Mutations in a minibinder against a GCN5-related N-acetyltransferase

A tyrosine, set in a strand and touched by both helices of the starting binder, marked the site on the target, a GCN5-related N-acetyltransferase from Trueperaceae. The binder had 63 residues and ended in a short strand. All structures and binding effects were predicted by computation, and experiments might show otherwise.

Target sequence: MHSPTPAAAPLHTRPAALQDAGIIYELYCGAPSYFELISIPPPTPLEVERELEAAVLDPKRCTELVVHEGEVVGYLDYKLDYPEEGDATVNLLLIPENLQSRGYGRRTITLLEERLRGRVKRVLASIYGQNSRAKRFWDSLGYRFAIDARPVLEWYAKEL

Starting binder: SDERDKELLEALRKAYKKLQEFLEEHPGDDDDDTERTKERLKRQLSKAFREYRINNGAAALVV

Here is the predicted structure of the unmutated complex.
Amino acid sequence: MHSPTPAAAPLHTRPAALQDAGIIYELYCGAPSYFELISIPPPTPLEVERELEAAVLDPKRCTELVVHEGEVVGYLDYKLDYPEEGDATVNLLLIPENLQSRGYGRRTITLLEERLRGRVKRVLASIYGQNSRAKRFWDSLGYRFAIDARPVLEWYAKEL
Amino acid sequence: SDERDKELLEALRKAYKKLQEFLEEHPGDDDDDTERTKERLKRQLSKAFREYRINNGAAALVV
Repeated sequence: MHSPTPAAAPLHTRPAALQDAGIIYELYCGAPSYFELISIPPPTPLEVERELEAAVLDPKRCTELVVHEGEVVGYLDYKLDYPEEGDATVNLLLIPENLQSRGYGRRTITLLEERLRGRVKRVLASIYGQNSRAKRFWDSLGYRFAIDARPVLEWYAKEL
Repeated sequence: SDERDKELLEALRKAYKKLQEFLEEHPGDDDDDTERTKERLKRQLSKAFREYRINNGAAALVV
């Protein structure tokens, strides 16, 4: 039995497939300011394909497209039972710059938290480098600094 | 895979620290040798970041 996708659903996620590599590449291209901030170029199309291939082979890793009213507005990548059993870590929440500040990021994390409630003990988010905007975003959702992997990563966490 | 994640994260940390230490030791220096070394260290960091991102998923957050 399957449930039909509601017409004009306000926001949901769907699993990414290898055929979505082009869409995901365009999402990465839509976020140039992040890559400038961290001084690392965005991925090439080949690197996006390799990323998806690695994710498909990892049963704990979930890569999903964020869809709003039939349009792809973002890319979500999270890993279950990582760093410890009972955790889930958000690896990437990517919203193109022209679609940011519309609540898509917040709504996506809220959906994920409800999906995971009762199934994981806490959700974490890894933050690379000195990204104060990302820290404010996660803080606004009730996440607090939890794991110190500075200078490269800081992990924020929220118990569910 | 957890051991692989740790190896890739450590490689990323080392590349990050190498670049930061070089910049601290050469503040304001802009001669050709300094610029070539800086660019090499940036490429090494980008490679380490990409390998970590591709194989483990944990690294970047864009909101």

Each step mutated the template, the best design so far, and was judged against it. Mutations refer to the binder, and the residues they contacted belong to the target.

Step 1. R13F, R53W, L61N and V63S were introduced together. In the first helix, R13 had hydrogen-bonded to the target's R150 backbone; in the second, R53 had formed salt bridges with E51 and D77. L61 and V63 had touched W138 and F137, respectively. Predicted affinity fell sharply, and the template stayed. No reliable complex emerged, so the cause was unclear, although removing charge pairing and hydrophobic packing together was plausibly costly.

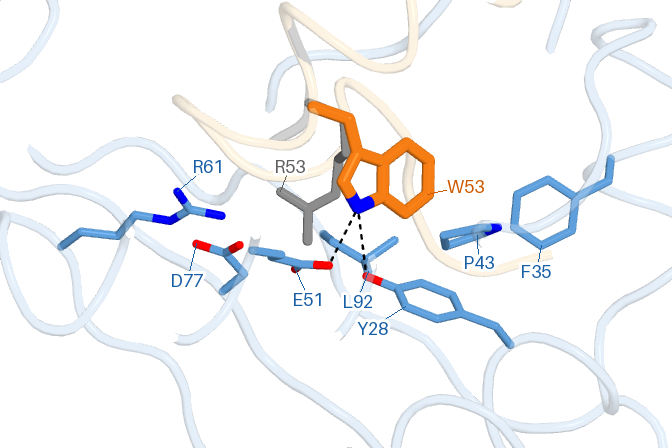
R53W near target Y28, E51 and D77, with the old side chain gray, the new one orange and target residues blue. Here and below, any dashes link polar atoms that lie close in one sampled model; the text counts only contacts that most of the models share.

Step 2. S46D, F49W and R50E altered the second helix, and L61W the strand. S46 had grazed target I40 and P41, F49 had packed against I38, I40 and Y128, R50 had paired with E47, and L61 had touched W138. The set was expected to hurt and was dropped. D46 made little contact, W49 met I40 and V152, and W61 met Y34, L94 and N131. E50 paired with the target's R50 but faced E47, suggesting repulsion where there had been attraction.

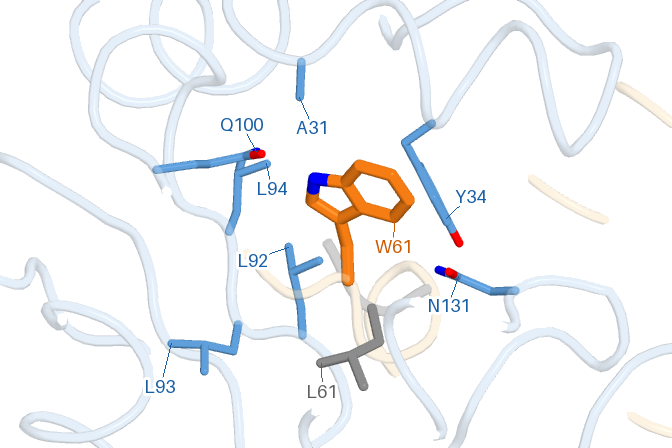
L61W with target Y34, L94 and N131.

Step 3. L9A shortened a first-helix residue that had rested on target L153, while R50Q neutralized the partner of target E47. Predicted affinity fell, and neither was kept. The binder could not be placed with confidence; lost packing, lost charge or both may have been responsible.

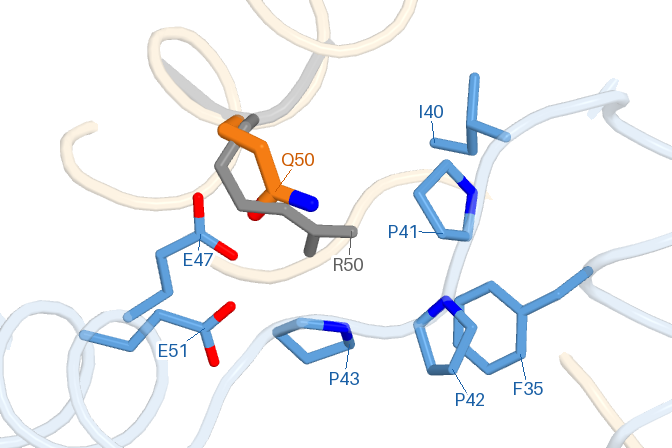
R50Q beside target P41, P43 and E47.

Step 4. R50K and I54L were conservative second-helix mutations. R50 had contacted target E47, P43 and the P41 backbone, and I54 had contacted target R50 and R61. With predicted affinity essentially level, the template remained. L54 shifted onto target A54. K50 kept the E47 salt bridge without the backbone hydrogen bond, suggesting that charge was the more important feature.

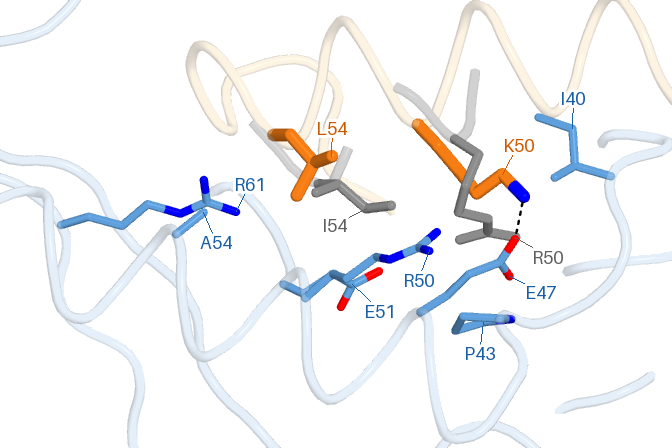
R50K and I54L near target E47, R50 and A54.

Step 5. E35R changed a second-helix residue with no lasting target contact, and A60M extended a strand residue lying against target Y34. Predicted affinity rose, and the pair entered the template. R35 still made no steady contact. M60 reached Y28, Y34, F35 and L92, and its backbone paired with N91 and L93. The flexible, nonpolar methionine probably filled an aromatic pocket that alanine could not, although it was not tested alone.

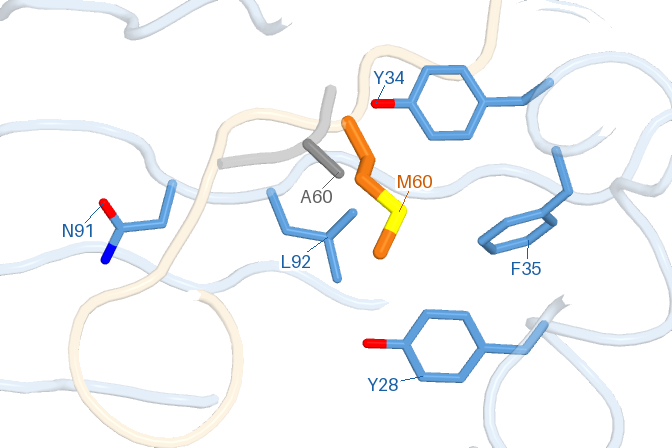
A60M among target Y28, Y34, F35 and L92.

Step 6. L45Y and S46V changed neighbours in the second helix, where L45 had packed against target I40 and S46 had only brushed I40 and P41. Together they were expected to help, and both were carried forward. Y45 lay against S39 and I40 and hydrogen-bonded to Y128 and the I38 backbone, while V46 settled onto I40 and P41. This stretch apparently suited nonpolar cover combined with a hydroxyl for its polar groups.

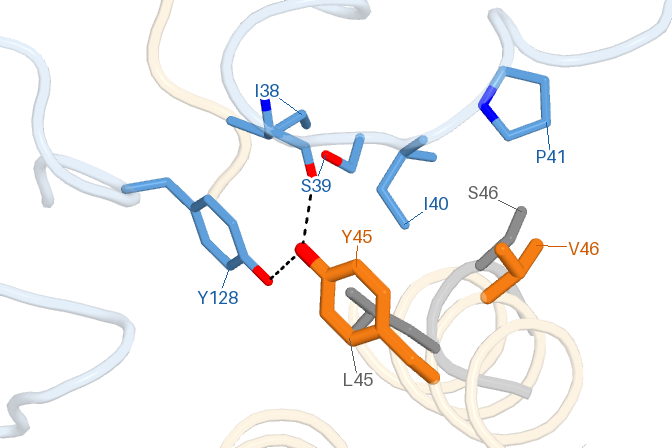
L45Y and S46V along target I38, S39, I40, P41 and Y128.

Step 7. L12F and L19W enlarged first-helix residues, accompanied by K42H and L61N. L12 had by now only skimmed target Y128 and V152, L19 had lacked a steady partner, K42 had touched S39, and L61 had lain against A31, Y34 and L94. Predicted affinity rose, so all four joined the template. F12 packed against Y128, V152 and L153, W19 reached S39, and H42 hydrogen-bonded to the S39 backbone. N61 formed hydrogen bonds with S126, N131 and W138. Added packing and polar contacts may both have contributed. L61N had also appeared in step 1, so a group's outcome said little about any one member.

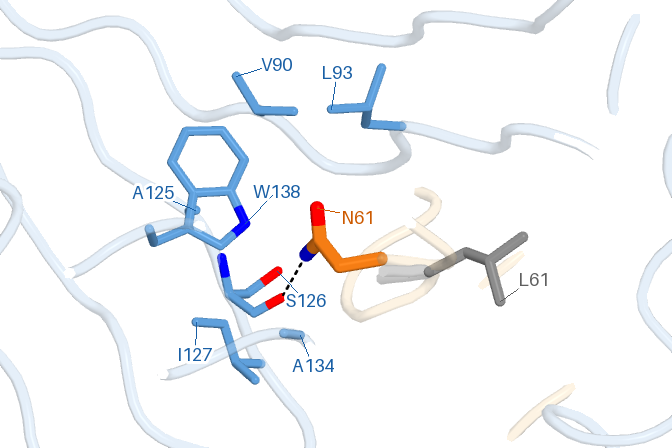
L61N near target S126 and W138.

Step 8. D5S, Y16F, Y45H and V62K were combined. D5 had paired with target K79, Y16 had touched P151 and V152, and Y45 had spanned I38 to I40 and Y128. In the strand, V62 had packed against A31, Y34 and L94, with backbone bonds to L93 and I95. A fall in predicted affinity left the template in place. S5 hydrogen-bonded to K79, F16 kept its packing, and H45 retained only Y128. K62 made no stable contact, suggesting that charge fitted this hydrophobic patch poorly, though the losses at 5 and 45 could also have mattered.

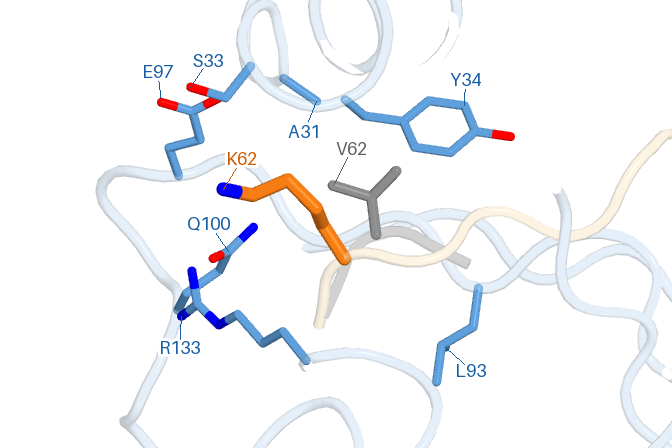
V62K near target A31, Y34 and L93.

Step 9. W19Y and V46Y placed tyrosines where W19 had touched target S39 and V46 had covered I40 and P41. The pair was expected to make little difference and was not adopted. Y19 barely reached S39. Y46 kept the packing and hydrogen-bonded to E47, but binder R50 lost its bonds to the P41 and P42 backbone, perhaps cancelling the gain.

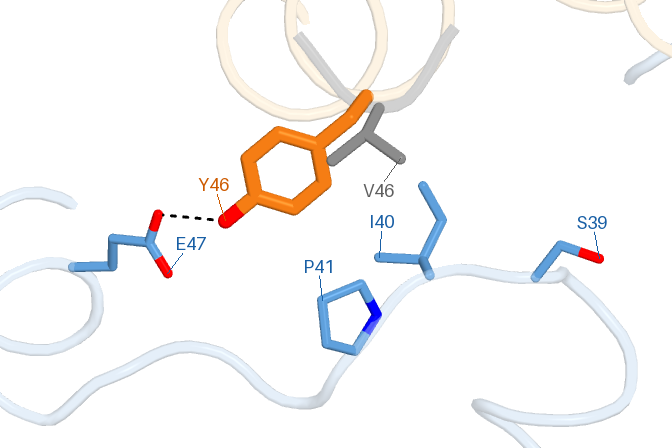
V46Y with target I40, P41 and E47.

Step 10. R13W replaced an arginine lying along target A149 to V152, and A58Y a loop alanine loosely near N91, S126 and L153. These mutations were expected to hurt and were discarded. W13 kept the R150 backbone bond but lost A149. Y58 occupied Y128 and L153 while binder F12 lost both, suggesting competition for the same surface.

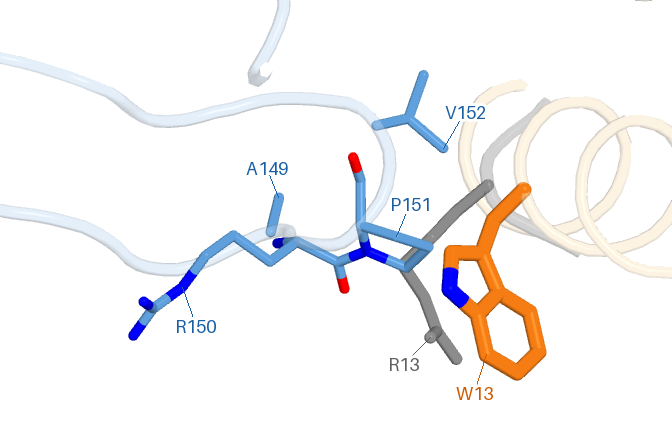
R13W beside target A149, R150, P151 and V152.

Step 11. F49Y and V62L modified residues that had packed against target I38, I40 and Y128, and against A31, Y34 and L94, respectively. Predicted affinity hardly moved, and the template was retained. Y49 lost Y128, and L62 lost A31 and the I95 backbone bond. Similar side chains apparently preserved enough of the packing.

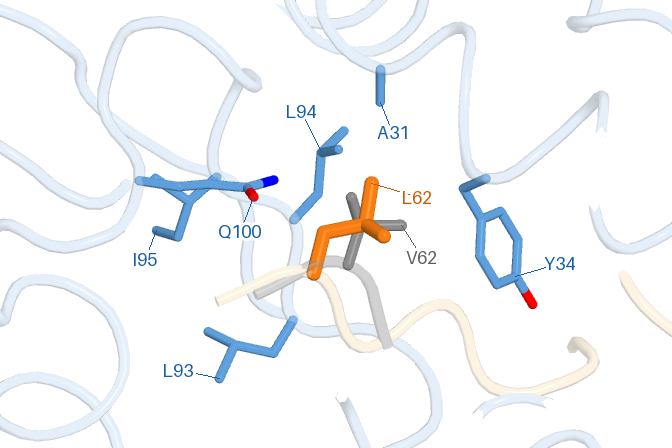
V62L with target A31, Y34 and L94.

Step 12. R50K was paired with N61E. R50 had bonded to target E47 and the P41 and P42 backbone, and N61 to S126, N131 and W138. No appreciable change in affinity was predicted, and neither was kept. K50 held the salt bridge, whereas E61 made only glancing contacts. The asparagine's hydrogen bonds therefore seemed dispensable.

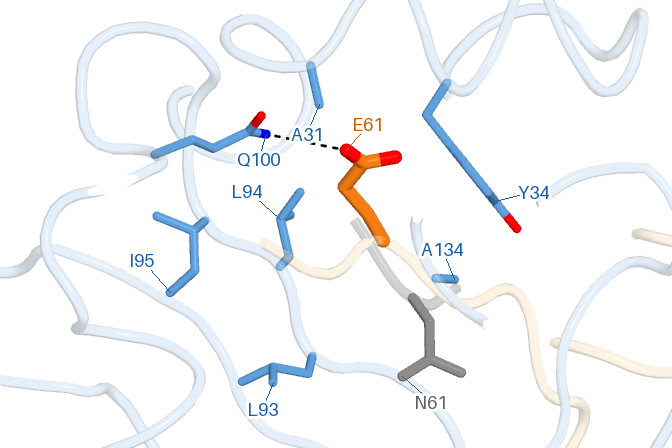
N61E near target Y34, L93 and L94.

Step 13. F12L, E25A, R50K and A59P came next. F12 had covered target Y128, V152 and L153, E25 had lacked a steady contact, R50 had paired with E47, and the loop residue A59 had made backbone bonds to Y34 and N91. Predicted affinity held steady, as did the template. A25 remained without a partner, and K50 kept E47. L12 retained only V152, but P59, while losing the N91 bond, took up Y128 and L153, possibly compensating.

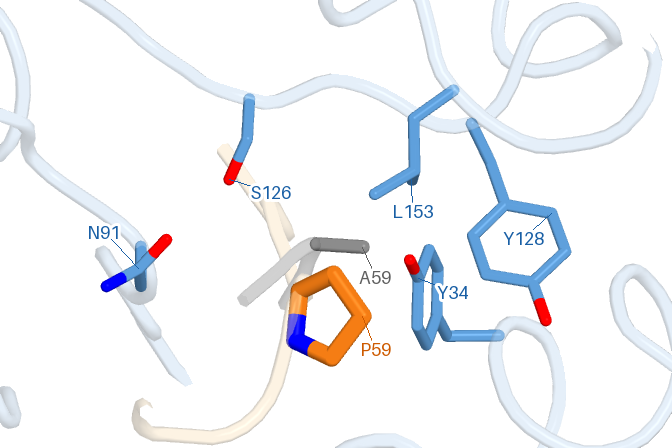
A59P with target Y34, N91, Y128 and L153.

Step 14. V46Y was combined with I54T, at positions that had touched target I40 and P41, and E51, respectively. The expected effect was negligible, and both were set aside. T54 exchanged its packing for a backbone bond to target R61. Y46 again reached E47 as binder R50 lost its bonds to the target backbone, resembling the trade in step 9.

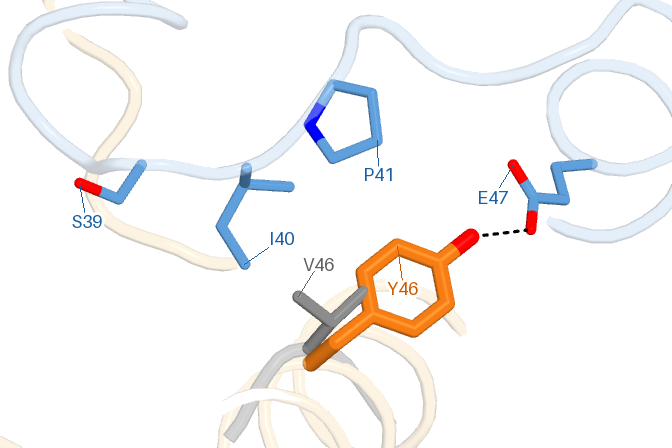
V46Y beside target S39, I40, P41 and E47.

Step 15. V46E, I54F, A58P and A59F altered the second helix and following loop. V46 had covered target I40 and P41, I54 had touched E51, A58 had made slight contacts, and A59 had bonded to Y34 and N91. Predicted affinity fell, and the set was rejected. E46 lost P41, F54 moved to target A54, P58 only grazed N91, and F59 lost the N91 bond. An acid near target E47 or a distorted loop could have contributed.

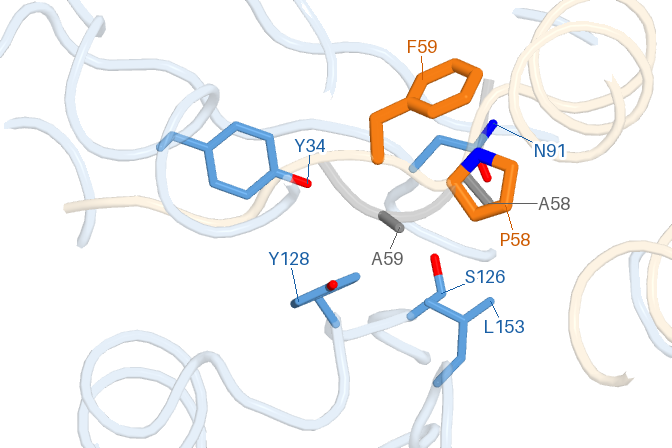
A59F and A58P near target Y34, N91 and Y128.

Step 16. D5Q and R50K changed the salt-bridge partners of target K79 and E47, respectively. The pair was expected neither to help nor to hurt, and the template stood. Q5 hydrogen-bonded to K79 and still touched Y82, while K50 kept E47. A neutral polar residue apparently sufficed at position 5.

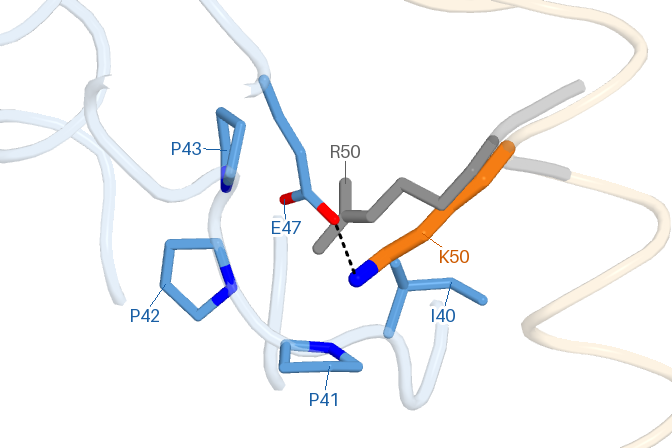
R50K with target P41, P42, P43 and E47.

The best design was that of step 7, carrying L12F, L19W, E35R, K42H, L45Y, S46V, A60M and L61N. Its interface was modelled with confidence, and its predicted affinity was far above that of the starting binder.

Final binder: SDERDKELLEAFRKAYKKWQEFLEEHPGDDDDDTRRTKERLHRQYVKAFREYRINNGAAMNVV

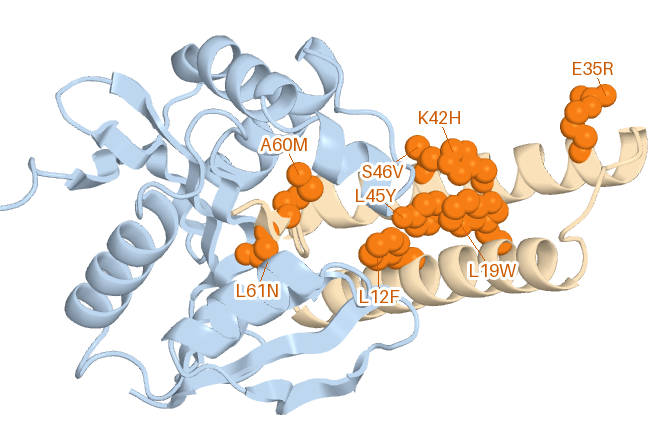
The final complex, with the target pale blue, the binder pale orange and side chains that differ from the start as orange spheres.

Overall, the predictions favored nonpolar packing supported by charge pairing, with individual roles inferred from grouped mutations. In the binder's strand, they favored methionine at 60 for the target's Y28, Y34, F35 and L92 pocket, and valine or leucine at 62, with backbone pairing to target L93. The second helix was best served by tyrosine at 45, valine or tyrosine at 46 and an aromatic ring at 49 around target I40, together with arginine or lysine at 50 for E47 and arginine at 53 for E51 and D77. In the first helix, L9, F12, R13 and Y16 covered the target surface from A149 to W155. Positions 5, 19, 54 and 61 tolerated some variation. The predictions argued against combinations that removed the positive charge at 50 or 53, placed an acid at 46 or lysine at 62, shortened L9, or put bulky rings at 13, 58 or 59.